Fitting a minibinder to a divalent cation tolerance protein

The surface this binder covers is built mainly from two helices of its target, a divalent cation tolerance protein, along with the adjoining loops. It mixes nonpolar side chains with polar and charged ones. The binder has 68 residues, arranged as a serine-rich tail followed by two helices.

Target sequence: MFSICYVTTPTMIVASTLSKILVQNRRVAACVNIVPSVTSVYEWEGELKEDTECLMIIKTQTSRVKDIIELVKANHPYDCPEIISMPMGEGYVPYLDWISQKTGSRIG

Starting binder: GESSSNSRSRSHHGSAEEQIEAMLKFLAKLMKQLAEELEEGEEDEEDLEELMEALAEFMEEFAEYLAR

The predicted pose of the binder on its target:
Amino acid sequence: MFSICYVTTPTMIVASTLSKILVQNRRVAACVNIVPSVTSVYEWEGELKEDTECLMIIKTQTSRVKDIIELVKANHPYDCPEIISMPMGEGYVPYLDWISQKTGSRIG
Amino acid sequence: GESSSNSRSRSHHGSAEEQIEAMLKFLAKLMKQLAEELEEGEEDEEDLEELMEALAEFMEEFAEYLAR
């Protein structure tokens, strides 16, 4: 079972640093694609907001999603960061196997 | 005139000041994470080194951002 997580960050530097932690340090994600600029439109405290943020697209095993949520929550600069996940459907099996390999064991 | 931060209220969240605040909050949380791993004392040395390297790289990039 594989999942994609979406996390937004206020800057590319935060996104890049979080990605290195998730992929290299903690090995809870196989790959993070970073979209350098997305426009977030939402209402906050009675005002319509339009912010420019970065979007992290995180590929991992479903069993590691809770670890990602905990790590992002612990390190994200916002009090209530955007952290959501969705199940992957079918994928290219060798790539999915690679995800399992990168996130299934601790490697120094 | 370098108004890349969009000085209107919509862009207030993305202003340089708001971005600096967010990066400072992020730094504080990274340092807390590192401190917790140091207290464990039995963490894998490679994992600790990787986290310290990530922190150092963040600090360098943040310093460059501030110098702009």
């Amino acid at each position: 079972m594989f999942s994609i997580c979406y996390v937004t960050t206020p800057t590319m530097i935060v996104a890049s640093t979080l990605s290195k932690i998730l992929v290299q340090n903690r090995r809870v994600a196989a790959c993070v694609n970073i979209v350098p600029s997305v426009t977030s439109v939402y209402e906050w405290e009675g005002e319509l907001k339009e912010d420019t943020e970065c979007l992290m697209i995180i590929k991992t095993q479903t069993s590691r999603v809770k670890d990602i949520i905990e790590l992002v929550k612990a390190n994200h600069p916002y009090d209530c960061p955007e952290i959501i996940s969705m199940p992957m459907g079918e994928g290219y099996v060798p790539y999915l196997d690679w995800i399992s390999q990168k996130t299934g064991s601790r490697i120094g | 005139g370098e108004s890349s931060s969009n000085s209107r209220s919509r862009s207030h969240h993305g202003s340089a000041e708001e971005q600096i605040e967010a990066m400072l909050k992020f730094l504080a949380k990274l340092m807390k994470q590192l401190a917790e791993e140091l207290e464990e004392g039995e963490e894998d040395e490679e994992d600790l080194e990787e986290l310290m390297e990530a922190l150092a790289e963040f600090m360098e990039e943040f310093a460059e951002y501030l110098a702009r």

At the outset, the binder's first helix lies against target residues including V14, T17, L18, N75 and P77, while its second runs past the target's I13, K20 and I21. All structures and outcomes here are computed, and none has been checked by experiment. Each trial edits the best design so far, called the baseline, and is compared with it.

Trial 1. K25R, L30K and D44Q together rank far lower, and the baseline stays. In the binder's first helix, K25 rests against target P77 and L30 grazes target T17, I21 and N75, while the loop residue D44 has no lasting partner. The variant cannot be placed reliably on the target. A charge at the partly enclosed position 30 is a plausible cause, but the edits are not tested separately.

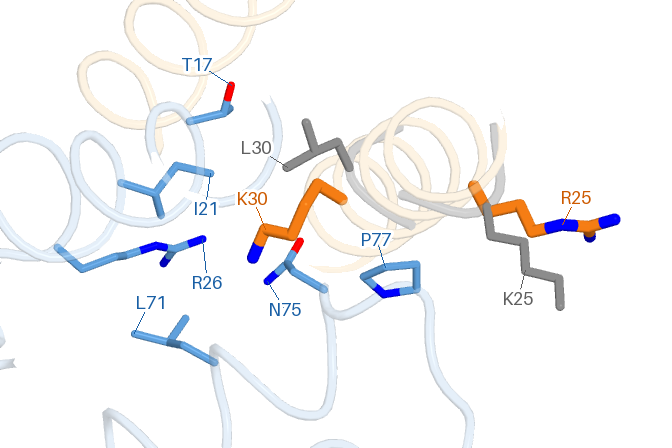
L30K and K25R overlaid on the earlier pose near target T17, I21, N75 and P77, with old side chains gray, new ones orange and target residues blue. In every panel, a dashed line is a polar contact in that particular model; the text goes by what most predictions agree on, which may be fewer bonds.

Trial 2. With A54I, the modelled interaction gets stronger. The alanine, in the binder's second helix, hardly reaches target T17, whereas isoleucine settles against target K20 and I21. The larger branched side chain probably fills spare room beside I21 and the hydrocarbon stem of the lysine. Although binder K29 loses contact with target A74, this design becomes the baseline.

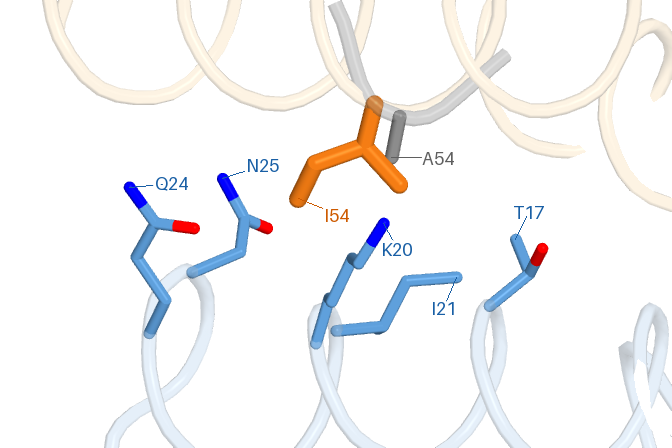
A54I beside target T17, K20 and I21.

Trial 3. S7N leaves the ranking about level. Neither serine nor asparagine holds on to the target from this spot in the binder's tail, so the baseline keeps its serine.

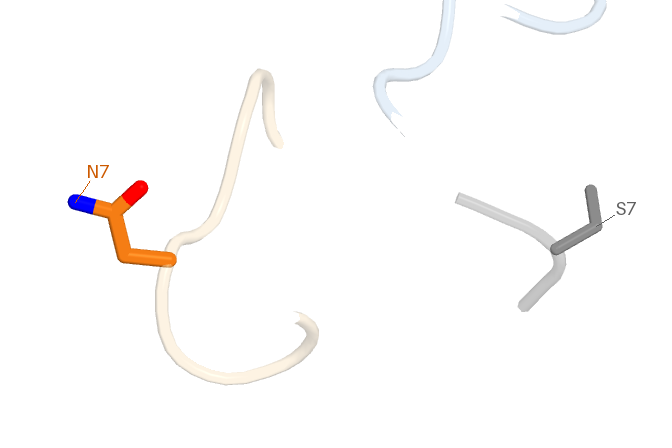
S7N, with the old binder overlaid on the new pose and no target residue close enough to draw.

Trial 4. The combination of S9G, Q33F and Y65F ranks higher. In the first helix, Q33 hydrogen-bonds to target N75; phenylalanine gives up that bond and lies against target R26, L71 and N75. A ring suits a leucine and the nonpolar stretch of an arginine, making this the likeliest source of the gain, though no trial isolates it. Binder position 9 loses a faint brush with target L48 and K49, and position 65 only skims target I13 with either ring. All three edits enter the baseline.

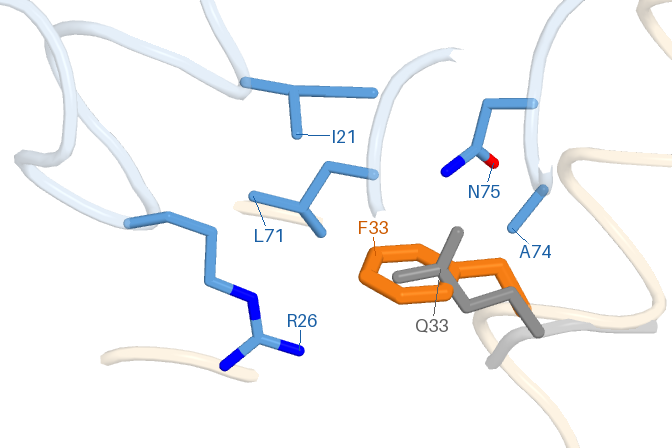
Q33F among target R26, L71 and N75.

Trial 5. E2H makes no real difference to the ranking. Near the tip of the binder's tail, neither the acid nor the histidine finds a steady partner on the target. The edit is dropped.

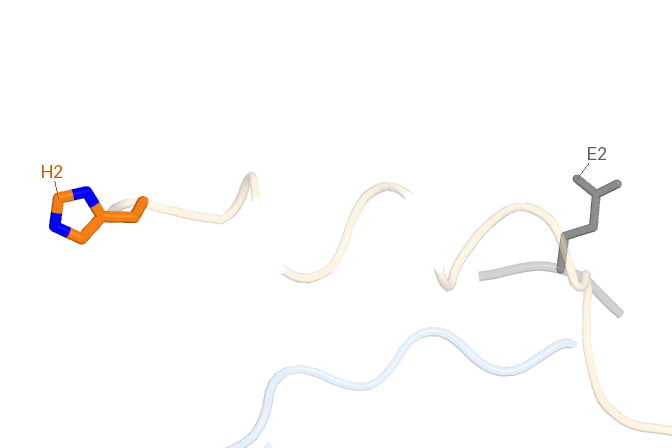
E2H, with the old binder overlaid on the new pose and no target residue in range.

Trial 6. After I54K, the design ranks far lower. The isoleucine's fit against target K20 and I21 gives way to a model with no trustworthy binding position. Lysine would bring a positive charge next to both a nonpolar side chain and another lysine, which likely explains why it fares so badly where alanine and isoleucine are accepted. I54 stays.

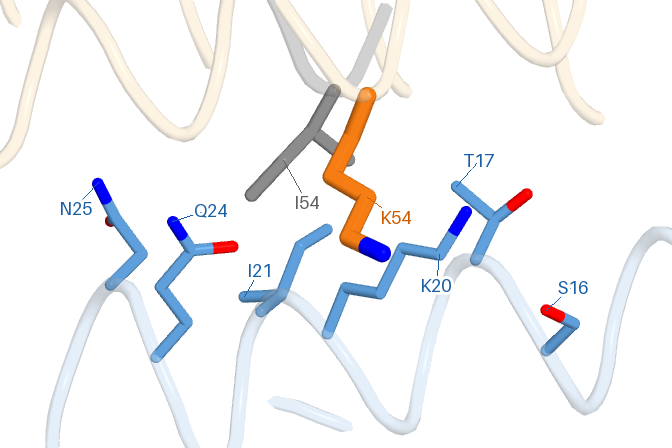
I54K overlaid on the earlier pose, near target T17, K20 and I21.

Trial 7. E2D ranks about the same as the baseline. Shortening the acid preserves its charge and leaves this tail position as detached from the target as before, and the edit is not kept.

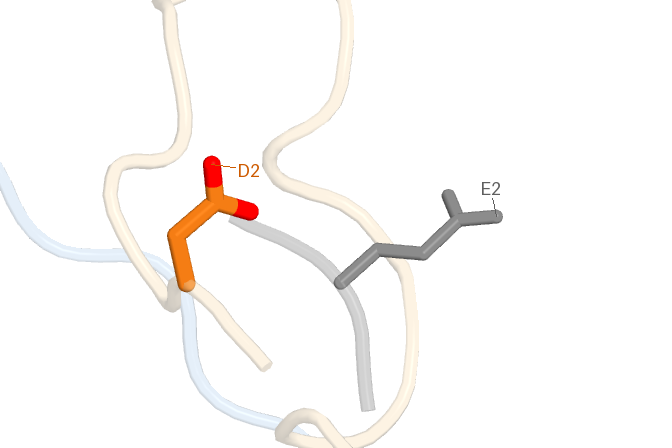
E2D, with the old binder overlaid on the new pose and no target residue nearby.

Trial 8. Combining E2Q, S3A and E61R leaves the modelled interaction essentially unchanged. The previously free tip of the tail now meets the target, with Q2 on Y78 and A3 on W44. In the second helix, arginine leans on target I13 just as glutamate does. New contacts need not bring a better prediction, perhaps because a flexible tail holds them loosely. None of these edits carries forward.

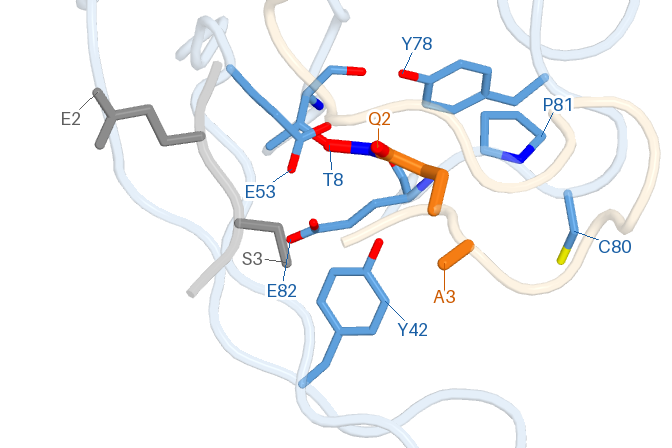
E2Q and S3A near target Y42, Y78 and E82, with the old binder overlaid on the new pose.

Trial 9. F26M makes the modelled interaction stronger. From the first helix, the phenylalanine contacts target V14, T17, L18, N75 and P77, and methionine keeps all of these except N75. Nearby, binder K29 regains target A74 and binder L30 closes onto target T17, while binder L51 leaves target I21. A flexible nonpolar chain may fit this hollow better than a rigid ring, letting the helix sit more snugly. M26 joins the baseline.

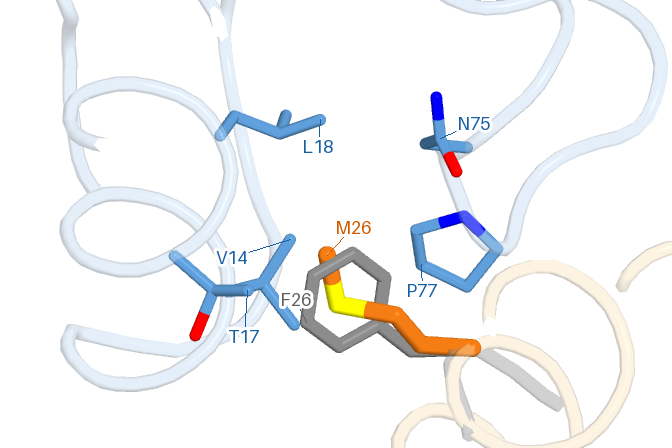
F26M surrounded by target V14, T17, L18, N75 and P77.

Trial 10. The ranking holds steady with S11G. This tail position trades a glancing contact with target D51 for an equally faint one with target Y42. The serine seems to contribute little, and the baseline is unchanged.

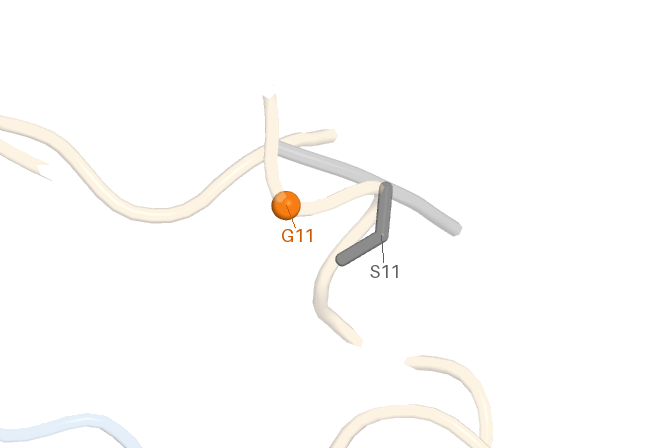
S11G, with no target residue close enough to show.

Trial 11. With E61W, the modelled interaction gets weaker. Both side chains rest on target I13, so the contacts do not explain the loss. The bulky ring may be awkward at a site that accepted the flexible arginine in trial 8. The baseline retains E61.

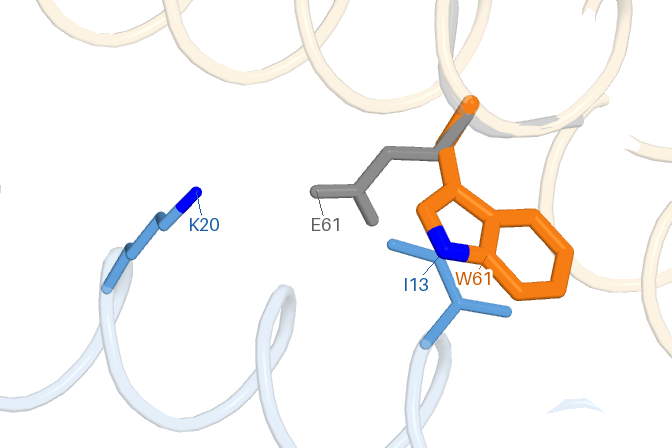
E61W next to target I13 and K20.

Trial 12. S3P, R10A and H13G together rank about level with the baseline. In the tail, R10 lies against target Y42 and W44, and H13 rests on target D51 while hydrogen-bonding to the backbone of target T52. Alanine loses the arginine's contacts, glycine only grazes the histidine's partners, and the new proline brushes target W44. The binder also shifts position. Giving up so much at no clear cost suggests that the tail is not a main anchor. The edits are set aside.

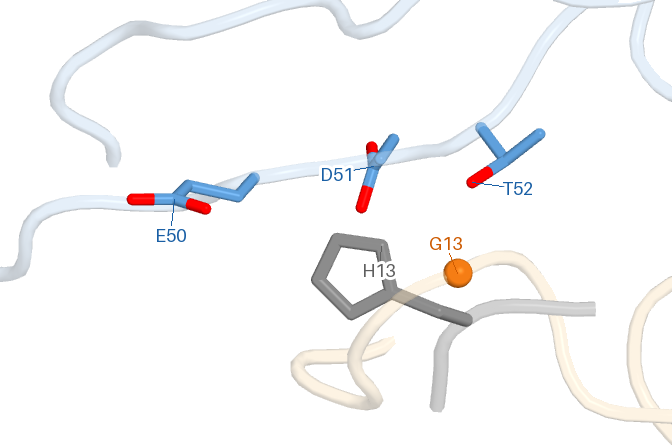
H13G beside target E50, D51 and T52.

Trial 13. G9A has no appreciable effect on the ranking. The added methyl group finds no stable contact from the tail. Elsewhere, binder E61 forms a salt bridge with target K20, without evident benefit, and G9 remains.

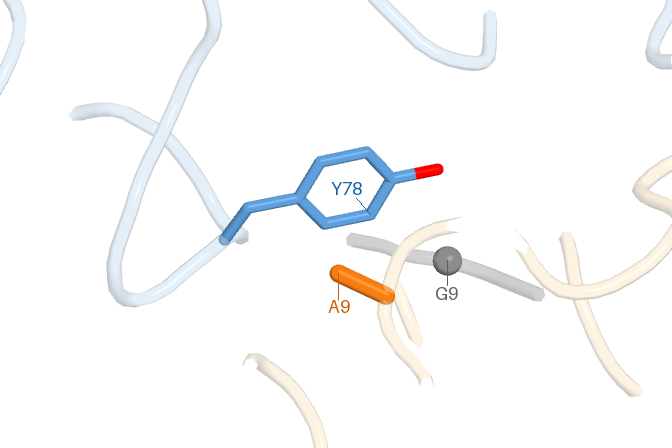
G9A with target Y78 nearby.

Trial 14. With R10P, the modelled interaction stays much the same. The arginine's contact with the target's aromatic Y42 and W44 shrinks to a light touch on target Y42 and E82. Made alone, this edit supports the idea from trial 12 that the arginine is dispensable. It is not adopted.

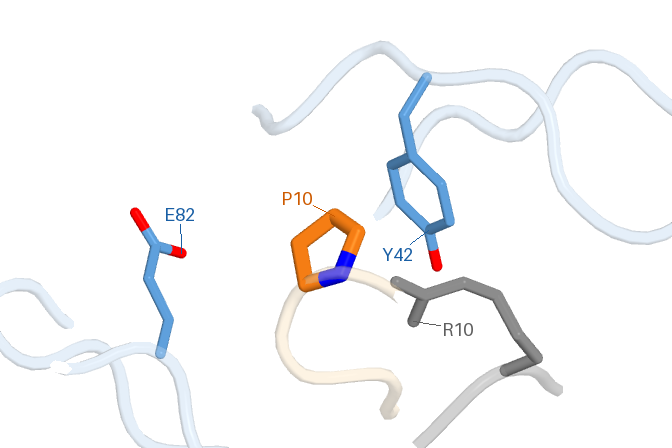
R10P near target Y42 and E82, with the old binder overlaid on the new pose.

Trial 15. H12A neither raises nor lowers the ranking noticeably. This tail histidine has no consistent target contact to lose, and alanine adds none, so the baseline stands.

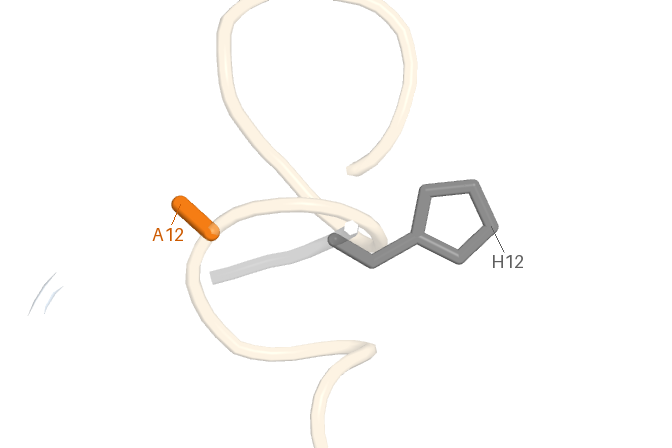
H12A, with the old binder overlaid on the new pose and no target residue within reach.

Trial 16. L51D ranks far lower. In the second helix, leucine sits against target N25, whereas aspartate hydrogen-bonds to it and forms a salt bridge with target R26. Binder I54 also reaches target N25, and binder E61 pairs with target K20. These apparent gains do not account for the result. Possibly the new bonds cannot repay the cost of stripping water from a charge, or the binder's fold suffers, since aspartate is a poor helix former. L51 is retained.

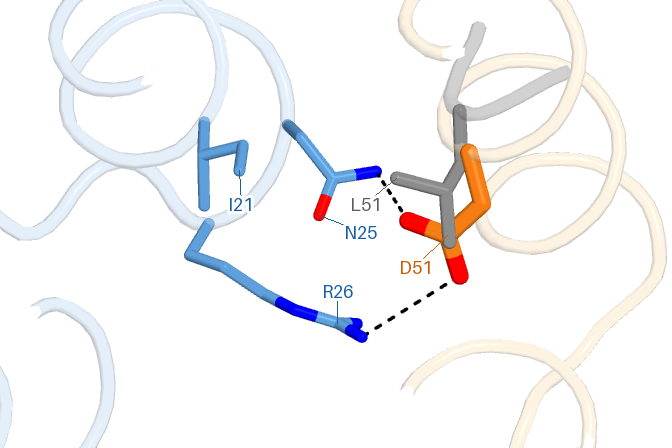
L51D facing target I21, N25 and R26.

Trial 17. K29Q weakens the modelled interaction. The lysine extends from the first helix along target A74, N75 and H76 and hydrogen-bonds to the backbone of target H76 and Y78. Glutamine keeps only the N75 contact and the H76 bond. Lysine's length and positive charge probably suit the backbone oxygens exposed where this target helix ends, and it stays in the baseline.

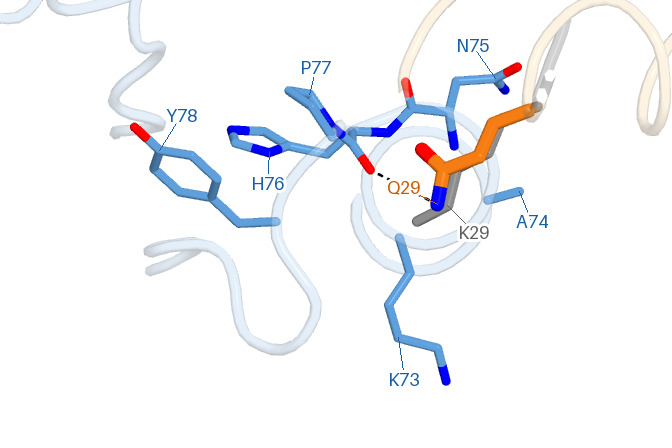
K29Q alongside target A74, N75, H76 and Y78.

Trial 18. S7N, R8E and E61Q leave the ranking roughly where it is. The two tail positions remain free of the target, even with the charge reversed at position 8, and glutamine rests on target I13 as glutamate does. The negative charge at 61 appears unnecessary, at least in this combination. The baseline does not change.

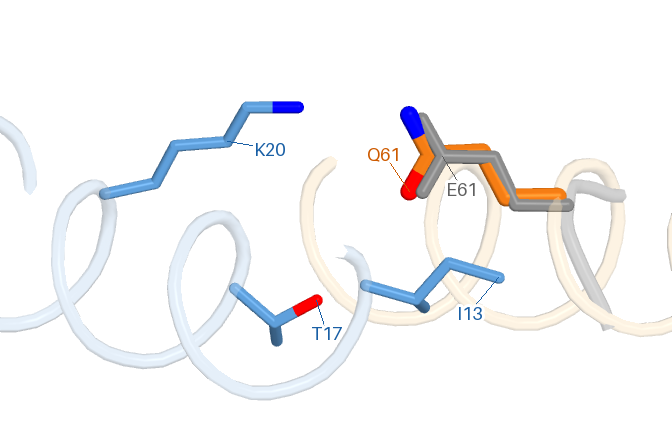
E61Q near target I13, T17 and K20.

The best design overall comes from trial 9 and carries S9G, F26M, Q33F, A54I and Y65F. It ranks far higher than the start, and its interface is predicted with confidence.

Final binder: GESSSNSRGRSHHGSAEEQIEAMLKMLAKLMKFLAEELEEGEEDEEDLEELMEILAEFMEEFAEFLAR

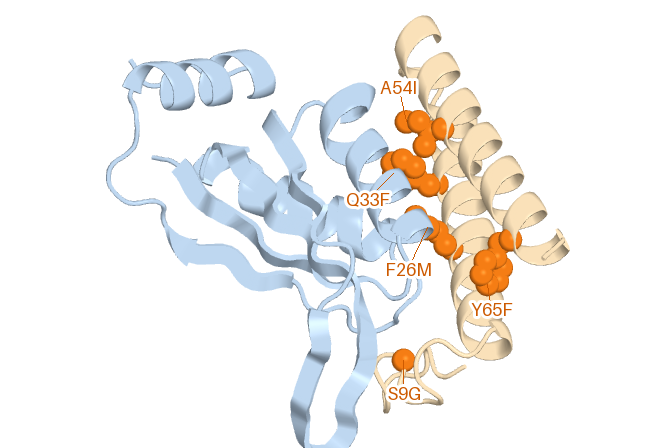
The final complex, with the target pale blue, the binder pale orange and the side chains that differ from the start shown as orange spheres.

For this target, the predictions favor a binder anchored by well-fitted nonpolar side chains on both helices. Methionine is preferred to phenylalanine at binder position 26, against target V14, T17, L18 and P77. Isoleucine suits position 54, against target K20 and I21, and leucine suits position 51, beside target N25. Phenylalanine at 33 covers target R26, L71 and N75, though its support comes from a combined edit. Among the polar contacts, lysine at 29 is worth keeping for its reach to the target backbone at H76 and Y78. The final model also pairs binder E37 and E43 with target R26, and binder E57 with target K20, but no trial tests those salt bridges.

The predictions argue against lysine at 54, aspartate at 51 and tryptophan at 61, where long, flexible polar side chains appear acceptable. Lysine at 30 is suspect too, on less direct evidence. The tail tolerates many substitutions, but edits confined to it bring no predicted gain.